# Editing a helical minibinder against a tail terminator

The target was a tail terminator protein, or possibly one domain of it. Its site spanned a set of strands and neighboring loops, with hydrophobic side chains among many acidic ones.

Target sequence: MGDFWLPDAPGVLTGIRIVKEGQPGIRVSDEMPTNRPNRIIIISQVDGRRPNPVQSVHRLLVECWLSKALRSSINIEAWCGEVSSVLRNSAGSLFSGVFSYGWSNQQGPVDFPDPDVTDMDRWQFHGDLTLSTK

The starting binder had 75 residues in three helices: SLAEEVYREAASRGIRYLLTQIIPYANKEVKKAANKFLKVFKKFVKEGGGKASEELLRELREALEEFLRALAAAQ

Backbone model:
């Protein structure tokens, strides 16, 4: 461990597991694949802390990406709300042996398109996922 | 360490603004700078932070300053 804290791989992995379980059939990853699917959730960690020996807090960025061709079928803002609810509803459950204390301090979702990816919409939100330490 | 100082400045000054609701209402130049900063920040975090090259550290600081300048100019 260096002089500062960086993403805990189990934290991002647990976030992915939670969202995959609550969003069946939707690809969830920690980075955008080279061959971009028409619908994907990207989860990354942008901050973290350990308030005590049994908990870790992971500030996760959640990007909901949708092809513009699907705009008429799927409301991306509403979809972000569904994903947010999956994270909130994780409280009190185990995900591969990691206990979720819940999702809090959310900001967003906000419309934040990537100017280099003109065929897709991106809405994103972020919040704190509090997990058990192992 | 220099990497820790760059990270803390980027997180406290850059990511904090990106995580606020100000960005959806920002002008085009602020949004462009914010997106560039976010991309560089994600790359920095993925490369392990403290192991990041001097070039990546410089890139992150430059992207942060560009973003903060765009924010200041919009006010």
């Amino acid at each position: 461990m260096g002089d500062f804290w960086l993403p805990d791989a189990p934290g991002v992995l647990t976030g992915i597991r939670i969202v995959k379980e609550g969003q069946p059939g939707i690809r969830v990853s920690d980075e955008m694949p080279t061959n971009r699917p028409n619908r994907i959730i990207i989860i990354s960690q942008v901050d973290g802390r350990r308030p005590n020996p049994v908990q870790s807090v992971h500030r996760l960025l959640v990007e909901c990406w949708l092809s513009k061709a699907l705009r008429s079928s799927i409301n991306i803002e509403a979809w972000c709300g569904e994903v947010s609810s999956v994270l909130r509803n994780s409280a009190g459950s185990l995900f591969s042996g990691v206990f979720s204390y819940g999702w809090s301090n959310q900001q967003g979702p906000v419309d934040f398109p990537d100017p280099d990816v003109t065929d897709m919409d991106r809405w994103q939100f972020h919040g704190d996922l509090t997990l058990s330490t192992k | 360490s220099l990497a820790e100082e760059v990270y803390r400045e980027a997180a406290s000054r850059g990511i904090r603004y990106l995580l606020t609701q100000i960005i959806p209402y920002a002008n085009k130049e602020v949004k462009k700078a914010a997106n560039k900063f976010l991309k560089v920040f994600k790359k920095f975090v993925k490369e392990g932070g403290g192991k990041a090259s001097e070039e990546l550290l410089r890139e992150l600081r430059e992207a942060l300053e560009e973003f903060l300048r765009a924010l200041a100019a919009a006010q």

All structures here were computed rather than measured, as was each verdict on whether an edit helped, hurt or preserved binding. Every round edited the running best binder, initially this starting design.

## Round 1: N35->V

N35, in binder helix 2, lay against target F112, D114 and P115 and hydrogen-bonded to D114 and R122. The predicted effect of N35->V was that binding got neither stronger nor weaker, so the running best stayed.

Valine kept the packing but lost the hydrogen bonds, while binder Y7 gained contact with target L6. Nonpolar contact may have offset the loss.

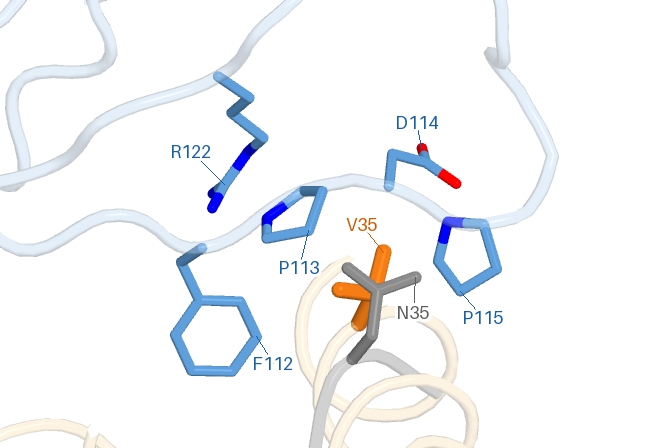
Binder N35->V beside target F112, D114, P115 and R122, with the old side chain gray, the new one orange and target residues blue. The close-ups each come from a single predicted structure, whose polar contacts are dashed; the text goes by what most predictions agree on, which may be fewer bonds.

## Round 2: L19->R

L19, in helix 1, rested on target H126. For the L19->R variant, predicted affinity fell, and the edit was dropped.

No reliable pose emerged. A long, charged side chain probably suited this strand surface less well than leucine.

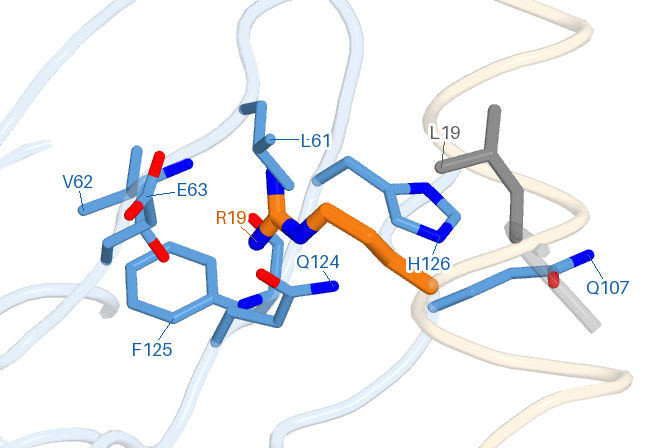
L19->R overlaid on the earlier pose, near target L61, E63, Q124 and H126.

## Round 3: L38->M and K42->A

In helix 2, L38 touched target L61 and F112, while K42 formed a salt bridge with target E63, close to the like-charged R122. Together, L38->M and K42->A weakened modelled binding and were discarded.

The binder's placement became uncertain. Losing the salt bridge was a plausible cause, as was the more flexible methionine, but neither edit was tested alone.

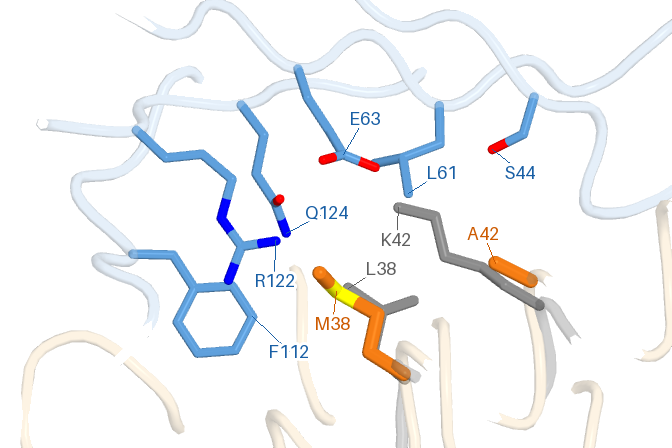
L38->M and K42->A with target L61, E63, F112 and R122.

## Round 4: E4->Q, L19->T and G48->A

Helix 1 residues E4 and L19 contacted target F4 and H126 respectively, and loop residue G48 grazed target L6. The expected effect of the three edits was weaker binding, so none was kept.

There was no dependable pose to inspect. Threonine may have reduced packing, or alanine may have strained the loop.

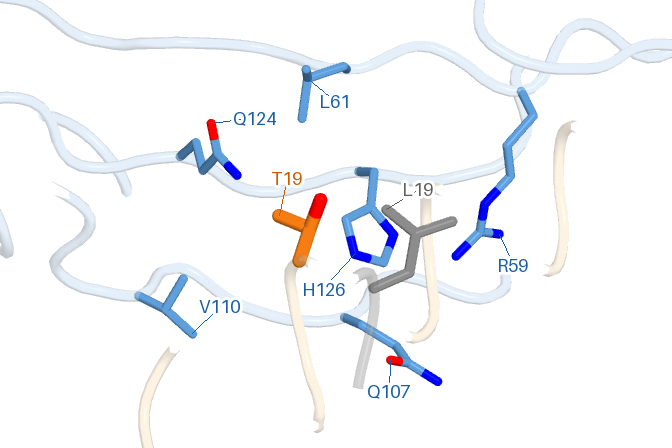
L19->T overlaid on the earlier pose, near target L61, Q107, V110 and H126.

## Round 5: L19->Q and N35->H

Binder L19 sat on target H126, while binder N35 met the target's F112 loop and R122. For this variant, computed affinity dropped below the running best, which stayed in place.

The pose was unresolved. Glutamine's polarity or histidine's bulk could each have been responsible.

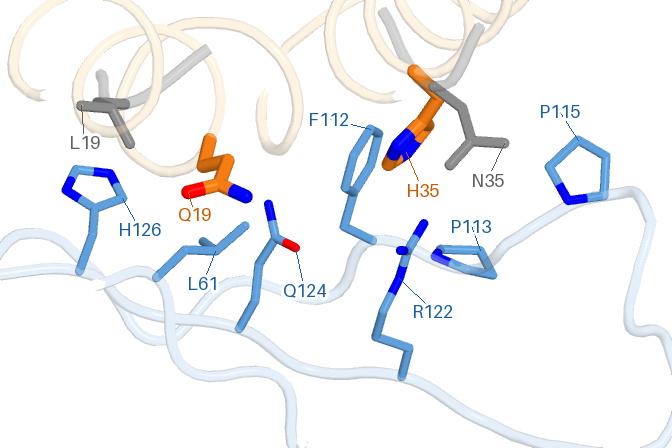
L19->Q and N35->H overlaid on the earlier pose, with target F112, R122 and H126.

## Round 6: L19->T

This round changed only the helix 1 leucine facing target H126. L19->T weakened predicted binding and was not kept.

Again no trustworthy pose formed. Threonine was enough to cause a loss without the other round 4 edits. Taken with arginine, this suggested a preference for nonpolar packing at binder position 19.

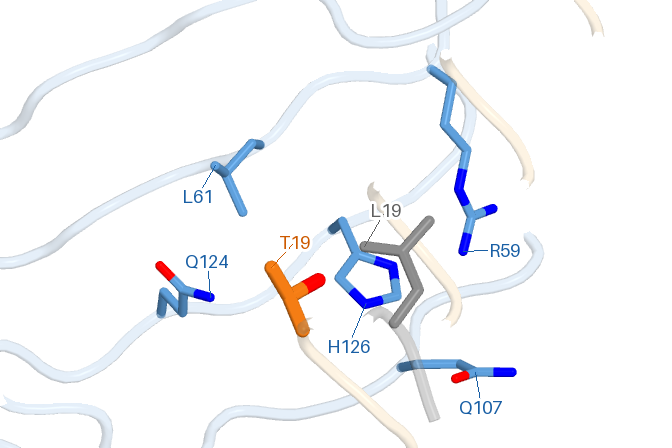
L19->T overlaid on the earlier pose, near target R59, L61, Q124 and H126.

## Round 7: S12->R and F41->Y

S12, in helix 1, had no lasting target contact, and F41, in helix 2, leaned on target V46. The predicted effect of the pair was stronger binding, making this the running best.

Binder R12 formed a salt bridge with target D47. Y41 kept the packing on target V46 and added a hydrogen bond to its backbone. The pose shifted: binder K42 reached target S44, binder Y7 lost its hydrogen bond to target D47, and binder L18 and A34 left target F112. The new polar contacts probably outweighed those losses, though the credit could not be divided.

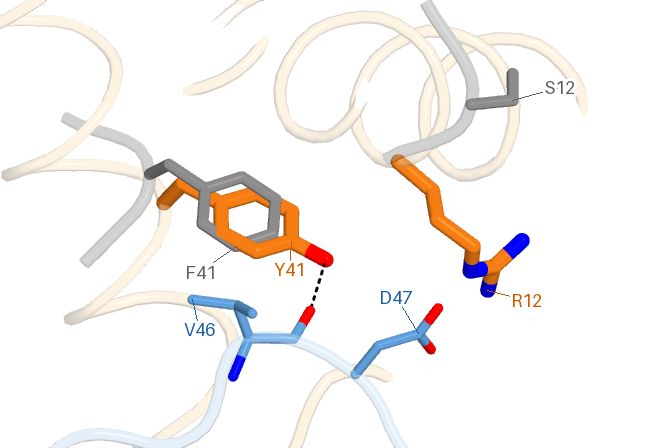
S12->R and F41->Y with target V46 and D47.

## Round 8: K42->H

Binder K42 now touched target S44 and paired with E63. For the K42->H variant, predicted affinity fell sharply, so lysine stayed.

The binder could not be placed reliably. Histidine, shorter and mostly neutral, probably could not replace the salt bridge.

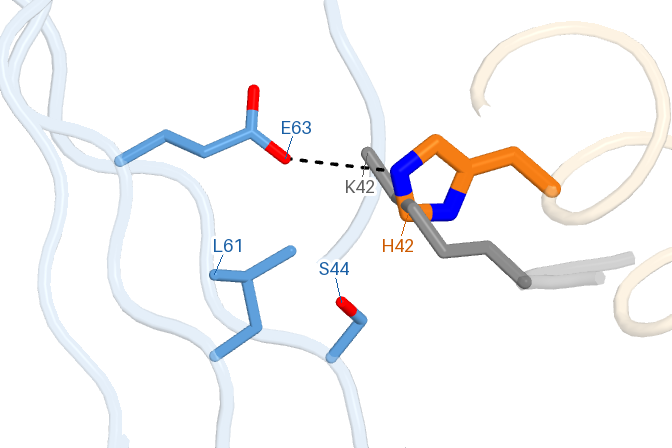
K42->H with target S44, L61 and E63.

## Round 9: A34->K, N35->L and Y41->F

In helix 2, A34 brushed target F112, N35 hydrogen-bonded to target R122 and the P113 backbone, and Y41 bonded to the backbone of target V46. These edits greatly weakened modelled binding and were dropped.

No clear pose remained. Leucine and phenylalanine lack the groups that made those bonds, and lysine may have crowded target F112.

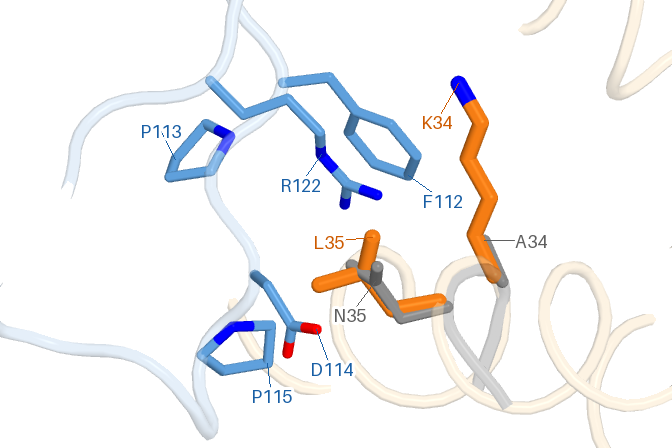
A34->K and N35->L overlaid on the earlier pose, near target F112, P113 and R122.

## Round 10: L19->F, T20->I and K39->P

Helix 1 residues L19 and T20 met target H126 and Q107 respectively, and K39, in helix 2, paired with target D114 and D116. The expected effect was much weaker binding, and the running best stood.

The pose was uncertain. Proline removed a charge and may have disrupted the helix, although the two bulkier side chains could also have contributed.

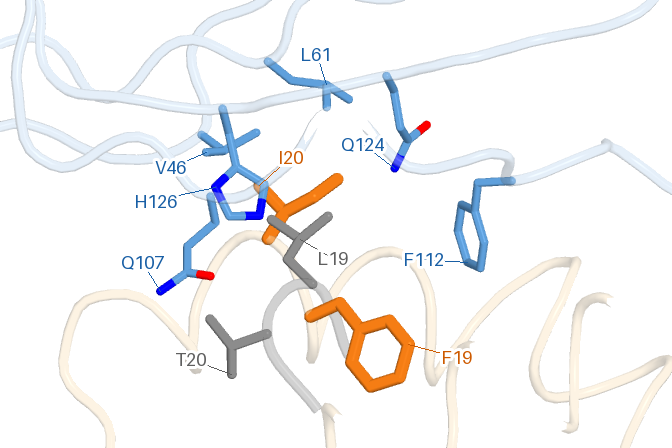
L19->F and T20->I with target V46, L61, Q107 and H126.

## Round 11: K31->M, N35->K and K46->E

Along helix 2, K31 touched target F112, N35 bonded to target P113 and R122, and K46 formed salt bridges with target D30 and E31. For this variant, computed affinity fell steeply, so nothing carried forward.

Without a credible pose, repulsion was only an inference: binder E46 would have faced two acids, and binder K35 would have approached target R122.

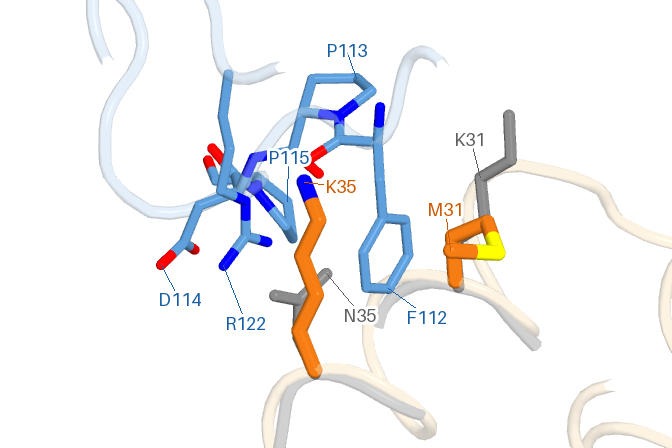
K31->M and N35->K overlaid on the earlier pose, near target F112, P115 and R122.

## Round 12: I23->L, K31->L and L57->R

Loop residue I23 contacted target V110 and F112, binder K31 also met F112, and L57, in helix 3, had no stable target contact. The edits strengthened predicted binding, and all three entered the running best.

Binder L23 retained only target F112, while binder L31 covered both F112 and P115. Binder R12 gained target F4, and binder A34 regained target F112. In exchange, binder N35 lost target P115 and binder K39 lost its bridge to target D116. Better nonpolar coverage of the target loop may have helped, but no edit was isolated.

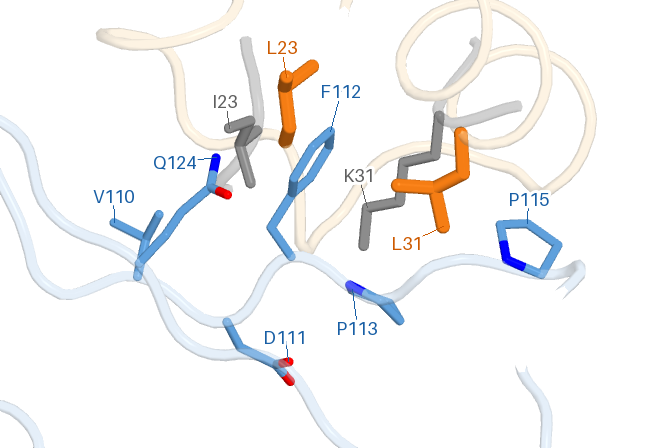
I23->L and K31->L with target V110, F112 and P115.

## Round 13: V40->A

V40, in helix 2, made no persistent contact with the target. The predicted effect of V40->A was far weaker binding, so valine stayed.

Alanine made no steady contact either, but the pose shifted and binder R12 lost target F4. That hardly explained so large a drop; valine may have supported the binder's own packing.

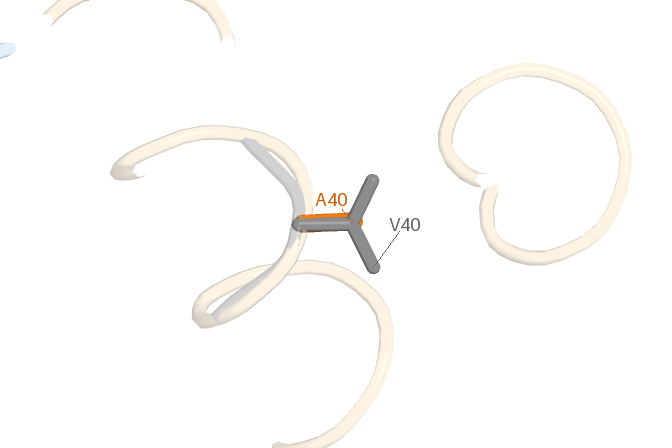
V40->A, with no target residue close enough to draw.

## Round 14: R12->I and L19->E

Binder R12 lay on target F4 and paired with D47. Binder L19 by now touched target V46, L61 and H126, with a backbone hydrogen bond to H126. For this variant, modelled affinity fell a long way, and both edits were discarded.

No pose was convincing. Removing a salt bridge and putting an acid against hydrophobic residues were both likely costs.

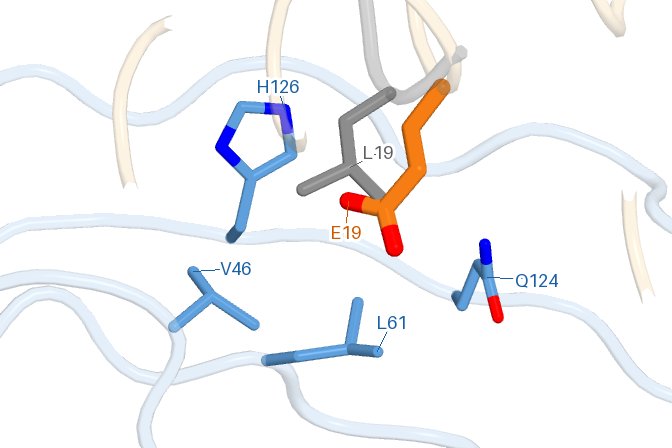
L19->E overlaid on the earlier pose, near target V46, L61 and H126.

## Round 15: K51->R

K51 sat in a binder loop without a regular target partner. K51->R strengthened predicted binding and joined the running best.

Arginine only skimmed target L6, but binder R8, F44 and V45 all gained contact with target W5. The benefit may therefore have been indirect, through better packing around that tryptophan.

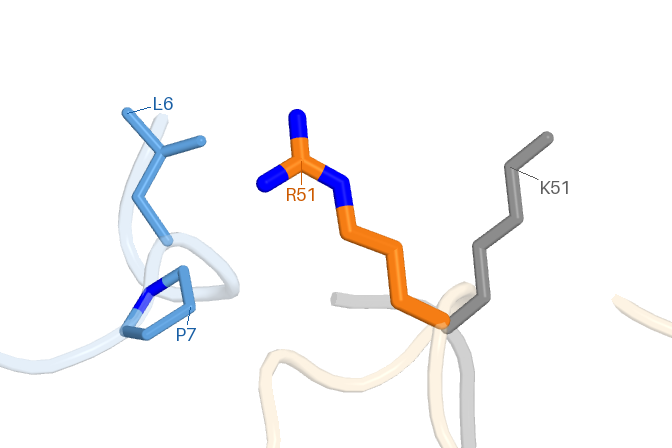
K51->R with target L6 and P7.

## Round 16: Y7->F and E65->D

Neither Y7, in helix 1, nor E65, in helix 3, held a steady target contact at this stage. The computed effect of the pair was stronger binding, and both edits were kept.

Neither new residue engaged the target consistently, so the contacts did not explain the gain.

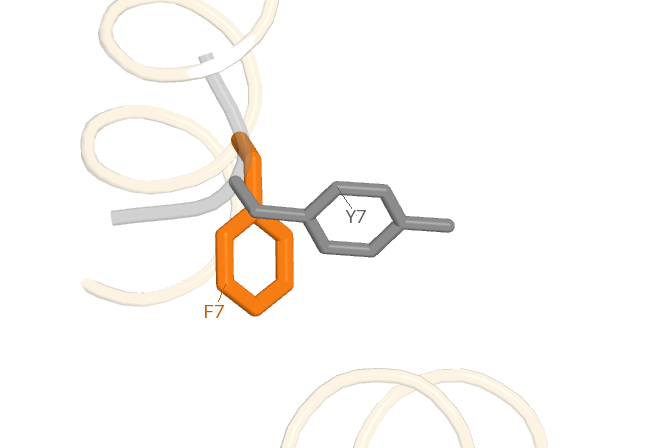
Y7->F, with no target residue close enough to draw.

## The resulting design and what the target wanted

The round 16 design was the overall best, with far stronger predicted binding than the start. It carried Y7->F, S12->R, I23->L, K31->L, F41->Y, K51->R, L57->R and E65->D.

Final sequence: SLAEEVFREAARRGIRYLLTQILPYANKEVLKAANKFLKVYKKFVKEGGGRASEELRRELREALDEFLRALAAAQ

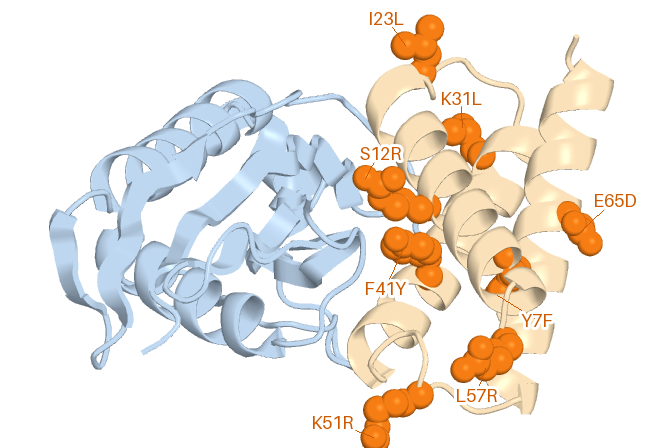
The final complex, with the target pale blue, the binder pale orange and side chains that differ from the start as orange spheres.

The predictions favored a nonpolar center, with binder L19 on target V46, L61 and H126, and binder L38 on target L61 and F112. Binder L18, I22, L31 and A34 extended that surface over the target loop bearing F112 and P115.

Around it, the favored designs matched positive side chains to target acids: binder R12 to D47, K39 to D114, K42 to E63, and K46 to D30 and E31. Of these, only K42 was tested alone. Binder Y41 and N35 supplied hydrogen bonds to the target backbone, although valine was tolerated at position 35 in the starting design.

The predictions argued most directly against polar or charged residues at binder position 19, histidine at 42, and alanine at 40, even though that position lay outside the interface. Proline in helix 2 and an acid at 46 also looked worth avoiding, but that evidence came only from combined edits.